A minibinder for a nodulation protein from Ensifer

A phenylalanine sat at the middle of this site, among leucines and alanines on the target's helices, with charged and polar side chains around the rim. The target was a nodulation protein from Ensifer, possibly just one domain of it, and the binder was a helical protein of 93 residues. Every structure and outcome here was predicted by computer, and none was checked at the bench.

The target sequence: METQSRGGLKNDGLQAALRRFPDKPLRIRQLMLGSESFRGLCEDLALAERALATIDTFEADVREERRREFEELIVSLADELNQFLT

The starting binder: MSEKIEKILKDLDVLIILLVRKLARKGVPSAKKLKDEMQEMFDEFVNVGNKDEVKSIYKEFKKILSKYFDEDDSLVKSYIKNLEKLIEAIIKQ

Predicted complex (target, then binder):
């Protein structure tokens, strides 16, 4: 079953996790159903990736500071997700 | 919900993640609690139908932030600026 059945906000998190760990789709879907912590990390990852993709909409004087912060956040979230998957 | 408001809300959501993780890195034990408090206030904020009450909820957001951060913090300033944009967008809606 590839279709996410929970609310639309959870779909963004699922897709972010699948993009990062394409070799473990079943495990990701199982964790999305069974772990609030995993769901939260996935949602945070999706938000951080969107923020980085739209970085040019942040004020110019803080843009590079925010870019570094979002990049660091994404690495940290991916590491935390990997701990769930291993 | 308008595309503009949705974007502002997503920007606020990612900024609170950065703020909470900044507190966690400094050893502040209530990082998850801050996120939960802000999300609860967001739900109230979005559900308010009376535009006159929006300013009261805004003041509560600022009070929560001042509890955990210095006023001059770069992330706090960014968060407050986006909150003001949200308020203007909701009032004009």
């Amino acid at each position: 079953m590839e279709t996410q059945s929970r609310g639309g906000l959870k779909n963004d998190g699922l897709q972010a996790a699948l993009r990062r760990f394409p070799d473990k789709p079943l495990r990701i879907r199982q964790l999305m159903l069974g772990s609030e912590s995993f769901r939260g990390l996935c949602e945070d990852l999706a938000l951080a990736e969107r923020a980085l993709a739209t970085i040019d909409t942040f004020e110019a004087d803080v843009r590079e500071e925010r870019r570094r912060e979002f990049e660091e956040l994404i690495v940290s979230l991916a590491d935390e997700l990997n701990q769930f998957l291993t | 919900m308008s595309e503009k408001i949705e974007k502002i809300l997503k920007d606020l959501d990612v900024l609170i993640i950065l703020l909470v993780r900044k507190l966690a890195r400094k050893g502040v034990p209530s990082a998850k609690k801050l996120k939960d408090e802000m999300q609860e206030m967001f739900d109230e904020f979005v559900n308010v139908g009376n535009k006159d009450e929006v300013k009261s909820i805004y003041k509560e957001f600022k009070k929560i932030l001042s509890k955990y951060f210095d006023e001059d913090d770069s992330l706090v300033k960014s968060y407050i600026k986006n909150l003001e944009k949200l308020i203007e967008a909701i009032i004009k809606q």

That phenylalanine was the target's F70. The binder laid its first helix across it, with V14, I17 and L18 facing the greasy patch, while its fourth helix met the target's E59, E65 and R66. Each variant carried mutations in the binder and was compared with the parent, the best design up to that point.

The K7I+L15M+S74Q variant was predicted to be less able to bind. In the first helix, I7 still touched target T57 but could not make the lysine's hydrogen bond, and M15 lost the leucine's faint contact with target R66. In the fourth, Q74 gave up the serine's hydrogen bonds to target E65 and R66. The binder shifted, and those missing bonds may explain the loss.

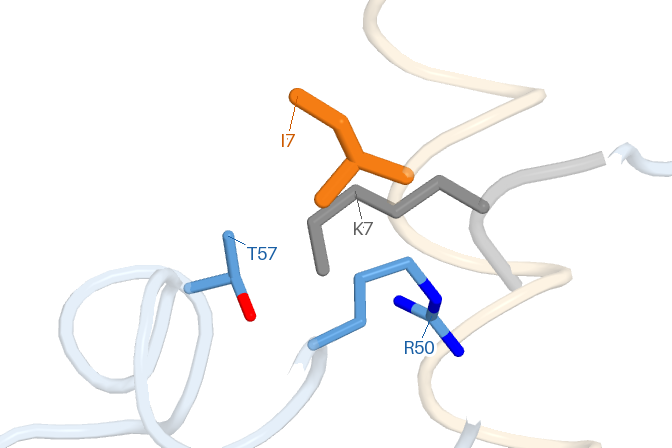
K7I beside target R50 and T57, with the old side chain in gray, the new one in orange and target residues in blue. The close-ups each come from a single predicted structure, whose polar contacts are dashed; a bond that most other predictions lack is treated as absent in the text.

With I17R+K35R+L75S in place, the binder plausibly bound far worse, and the model could not place it reliably. I17 had rested against target D44 and L73, and L75 against target R66, while K35, in the second helix, had no regular partner. Trading both hydrophobic side chains for polar ones probably weakened the packing.

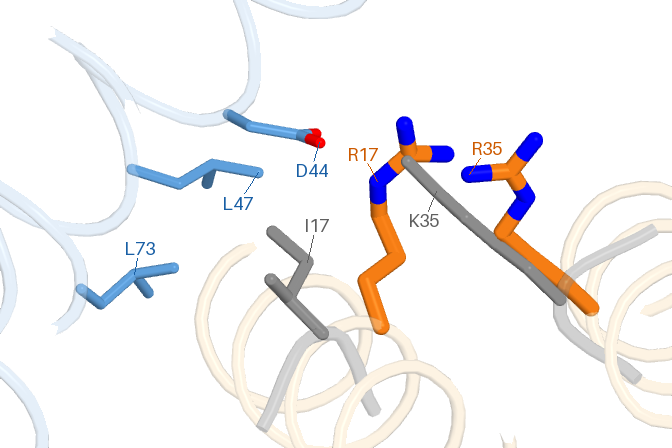
I17R and K35R, laid onto the parent's pose, with target D44, L47 and L73.

The computed outcome of K7D+V14A+L18Q was a large loss of binding, with no dependable docked position. V14 had nestled among target L47, A48, A51 and F70, and L18 had covered target E69, F70 and L73. Shrinking one and making the other polar likely stripped the hydrophobic center, while the short D7 may not have reached target T57.

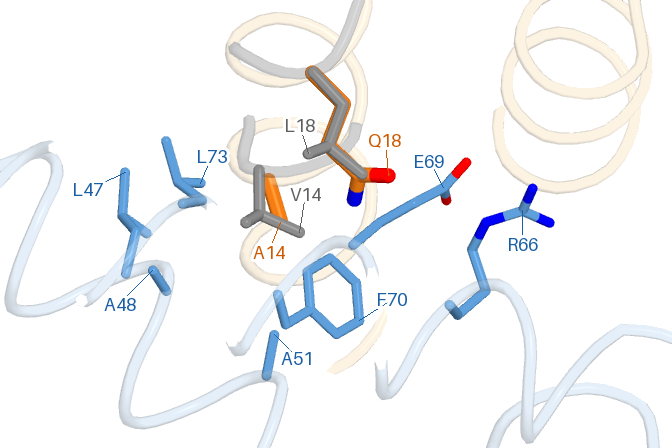
V14A and L18Q, laid onto the parent's pose, around target L47, A51, F70 and L73.

D11E+I17L+R21K sharply weakened predicted binding and left the placement uncertain. D11 had lain against target F58, and R21 had stretched over target L73 to hydrogen-bond with S76 and form a salt bridge with E80. Each mutation kept its chemical class, so shape apparently mattered: lysine, for instance, lacks arginine's broad, flat array of hydrogen-bond donors.

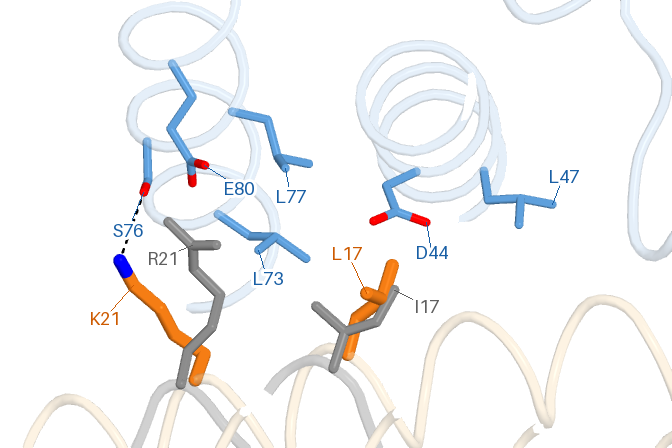
R21K and I17L near target D44, L73, S76 and E80.

According to the prediction, K35E+S74D+S78A bound far worse than the parent, and no trustworthy complex emerged. Both serines had hydrogen-bonded to target R66, and S74 also to target E65. Alanine has no hydroxyl to offer, and an aspartate may have been repelled by E65.

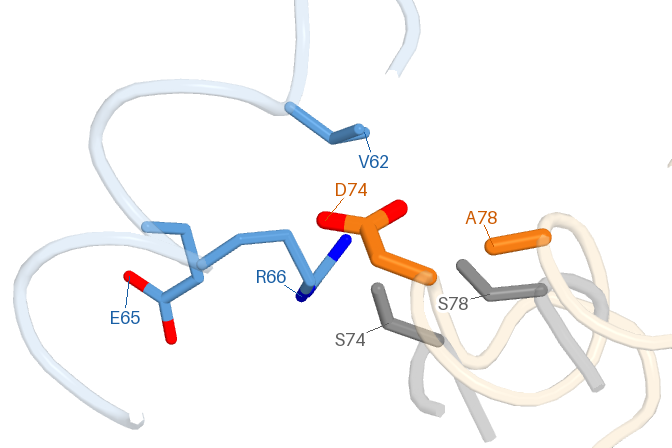
S74D and S78A facing target V62, E65 and R66.

The I17L+R21L+K35L variant was expected to be much less able to bind, and its docking was unresolved. A leucine at 21 might still cover target L73, but it could not replace the arginine's bonds to target S76 and E80. I17L had again appeared in a losing combination, though never alone.

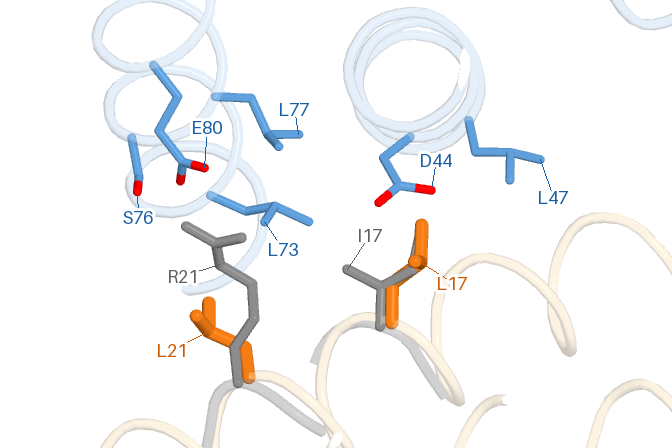
R21L and I17L, laid onto the parent's pose, with target L73, S76 and E80.

With R21S+K35T+S74V, the modelled binding was much poorer, and the binder found no convincing seat. Serine was presumably too short to reach target E80, and valine could not hydrogen-bond to target E65 or R66. The variant thus removed polar anchors from both contacting helices.

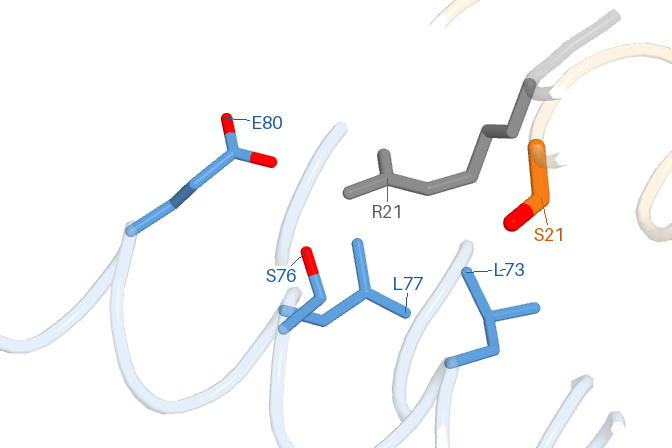
R21S opposite target L73, S76, L77 and E80.

For K10I+V14F+L18R, the predicted outcome was a steep loss, again without a reliable arrangement. Isoleucine removed the positive charge that K10 had held close to target R50, which might have helped. But phenylalanine probably crowded the valine's niche, and arginine brought a charge to where L18 had covered target F70 and L73.

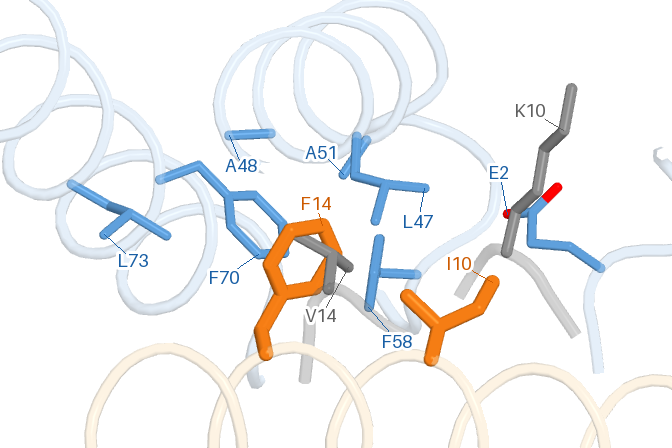
V14F and K10I near target L47, A51, F58 and F70.

K7L+I17S+L18A greatly weakened binding in the model, which could not settle on a position. Leucine could not keep the hydrogen bond from K7 to target T57. Both I17 and L18 had leaned on target L73, and their small replacements would likely have left it uncovered.

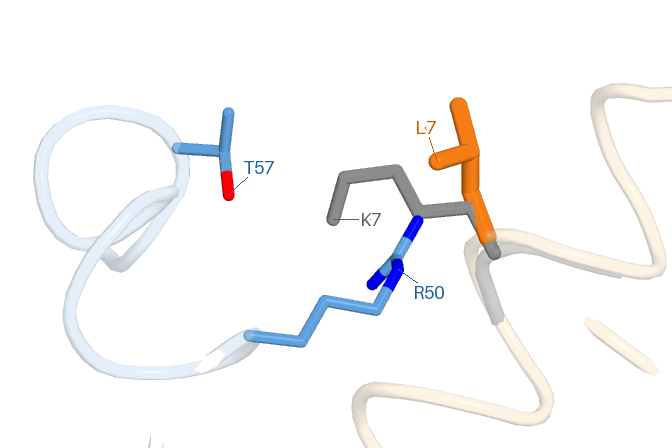
K7L, laid onto the parent's pose, beside target R50 and T57.

By the prediction, K10L+D13E+V14N bound far worse than the parent. The binder slid, taking L10 from target L47 and R50 over to T54 and T57, and E13 lost the aspartate's contact with target L47. N14 lay against target A51, F58 and F70, a greasy setting that probably suited an amide poorly. D11 gained a hydrogen bond to target T57, but K7 lost its own, and L18 left target L73.

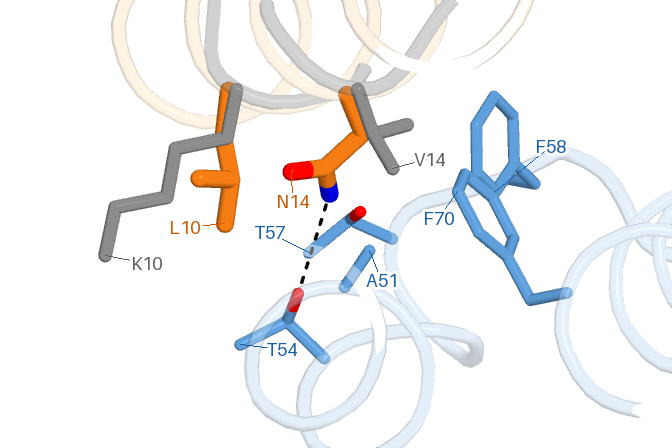
V14N and K10L, with the parent laid onto the new pose, near target A51, T54, T57, F58 and F70.

The K10R+L15M+L75G variant was predicted to be far less able to bind, and could not be docked with confidence. Arginine kept a positive charge at the position facing target R50. Glycine removed the side chain that had rested on target R66 and may also have loosened the fourth helix.

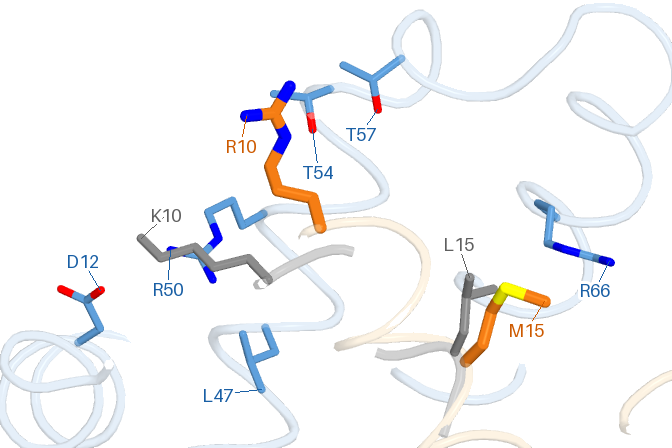
K10R and L15M with target L47, R50 and R66.

With K10R+R21S+S78G, the binder plausibly bound much worse, in a shifted position. R10 stayed near the like charge of target R50 but lost the lysine's packing. S21 only grazed target L73, without the bonds to S76 and E80, and G78 lost the hydrogen bond to target R66. Anchors had gone while the likely repulsion remained.

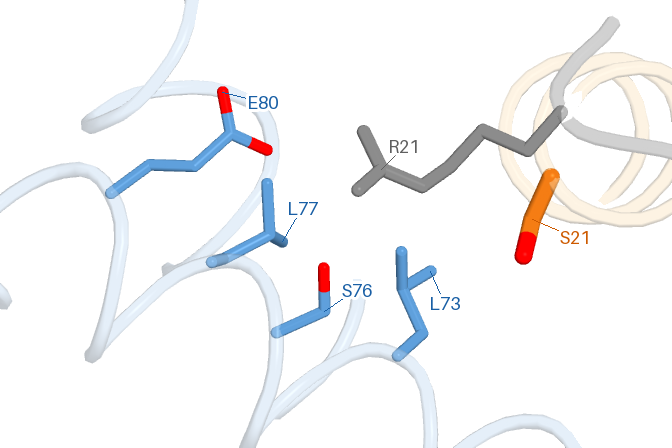
R21S with target L73, S76, L77 and E80.

The computed outcome of L9Y+K10D+K92A was a gain in binding. D10 kept the contact with target L47, touched target G7, and formed a salt bridge with target R50, where lysine had set like charges together. Y9 reached target R6, which leucine had not, and the binder's D13 and F42 engaged that arginine too. D11 gained a hydrogen bond to target T57, while position 92 stayed clear of the target. The charge reversal was the likeliest cause, though it was not tested alone. This variant became the parent.

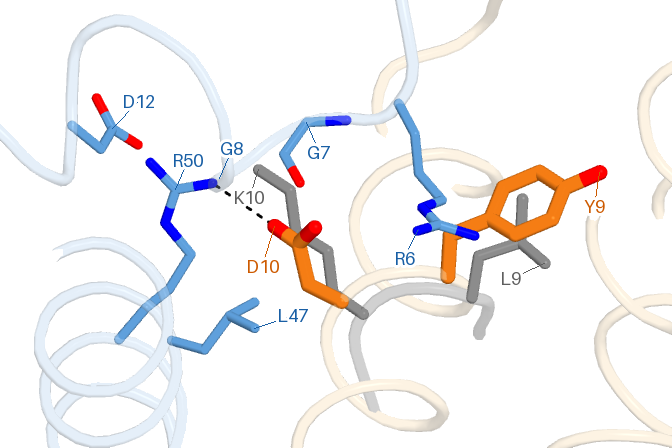
K10D and L9Y near target R6, G7, L47 and R50.

K7Q+Y58K+K81H strengthened predicted binding. K7 had been hydrogen-bonding to target T54 and T57; Q7 kept the bond to T54 and lay against both. H81 rested on target E59 as the lysine had, and the binder's position 58, in the third helix, made no lasting contact either way. Salt bridges from D13 to target R6 and from K85 to target E59 disappeared, as did the contact of V14 with target A48, so the contacts did not readily explain the gain. These mutations were carried forward into the new parent.

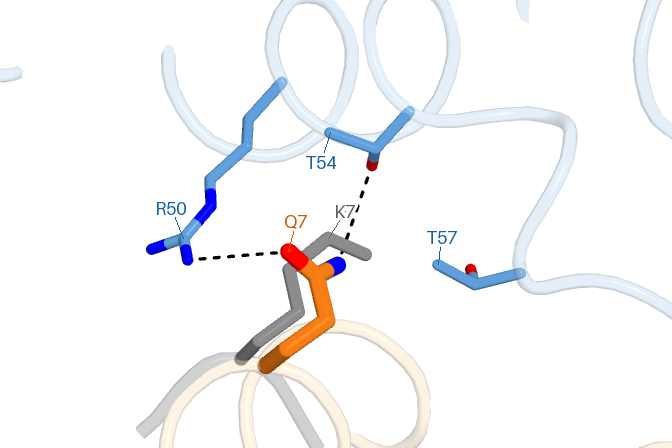
K7Q beside target R50, T54 and T57.

According to the prediction, Q7E+S74P+L75K bound far worse than this parent. E7 lost the glutamine's hold on target T54 and T57, and P74 lost the hydrogen bonds to target E65 and R66. K75 traded the leucine's packing against target R66 for salt bridges with E65 and E69. The binder moved and H81 left target E59, so the new charge pairs seemingly did not repay what was lost.

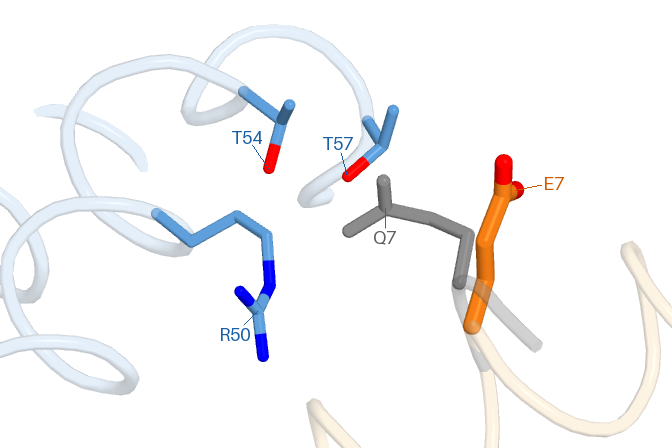
Q7E beside target R50, T54 and T57.

The Y9L+D11Q+L75K variant was expected to be much less able to bind. L9 touched target R6, which Y9 had no longer done consistently. Q11 exchanged the aspartate's hydrogen bond to target T57 for bonds to T54 and the backbone of A51. K75 again paired with target E65 and E69, now close to the like charge of R66. The binder shifted, and Q7 lost its bond to target T54, suggesting that the new contacts came at the expense of the original fit.

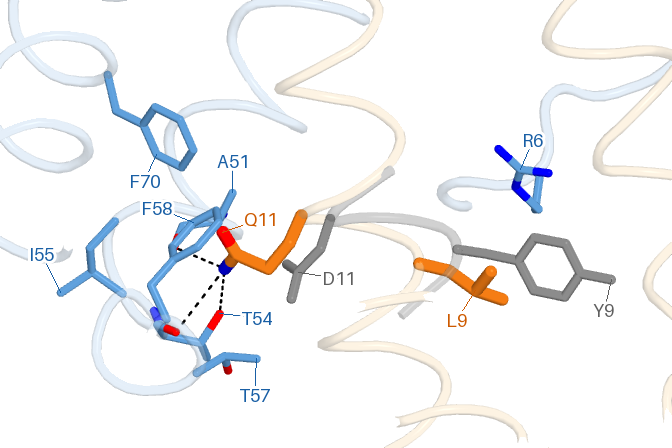
D11Q and Y9L near target R6, A51, T54, T57 and F58.

With D11Q+L75K+Y79L, modelled binding was far worse. Q11 kept the contact with target F58 but not the bond to T57. K75 merely brushed target E65 and E69, while L79, unlike the tyrosine, rested on target R66. D13 regained its salt bridge with target R6, but the binder moved, and Q7 and S74 lost their hydrogen bonds. Displacement had accompanied every variant carrying L75K, although none isolated it.

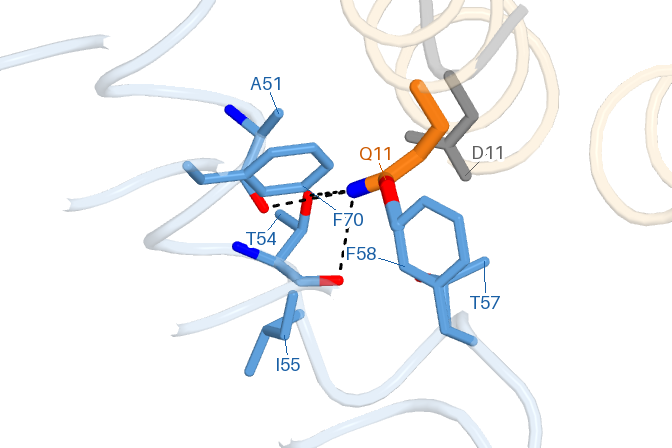
D11Q among target A51, T54, T57, F58 and F70.

The best design was therefore K7Q+L9Y+K10D+Y58K+K81H+K92A, predicted to bind far better than the starting binder, with a confidently modelled interface.

Its sequence: MSEKIEQIYDDLDVLIILLVRKLARKGVPSAKKLKDEMQEMFDEFVNVGNKDEVKSIKKEFKKILSKYFDEDDSLVKSYIHNLEKLIEAIIAQ

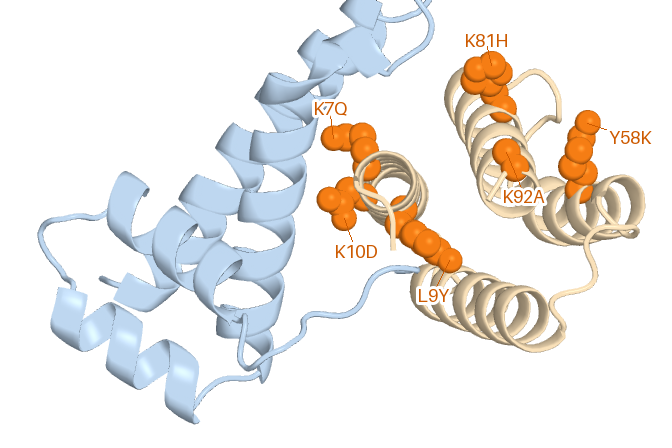
The final complex, with the target in pale blue, the binder in pale orange and the side chains that differ from the start as orange spheres.

What did this target want? Mutations always came in groups, so the lessons are inferences. At the center, the predictions favored snug hydrophobic side chains: V14, I17 and L18 over the target's A51, F70 and L73. Along the same helix they favored a neutral hydrogen-bonding Q7 by target T54, an acidic D10 opposite target R50, a short D11 by target T57 and F58, and the long, basic R21 reaching target S76 and E80. On the fourth helix they favored the small hydroxyls of S74 and S78, with L75, around target R66, and accepted H81 against target E59.

The predictions argued against shrinking, enlarging or polarizing the hydrophobic center, replacing R21 or the serines, and keeping a positive charge at position 10 or adding one at 75. New salt bridges tended to count for little when the binder moved and gave up its existing anchors.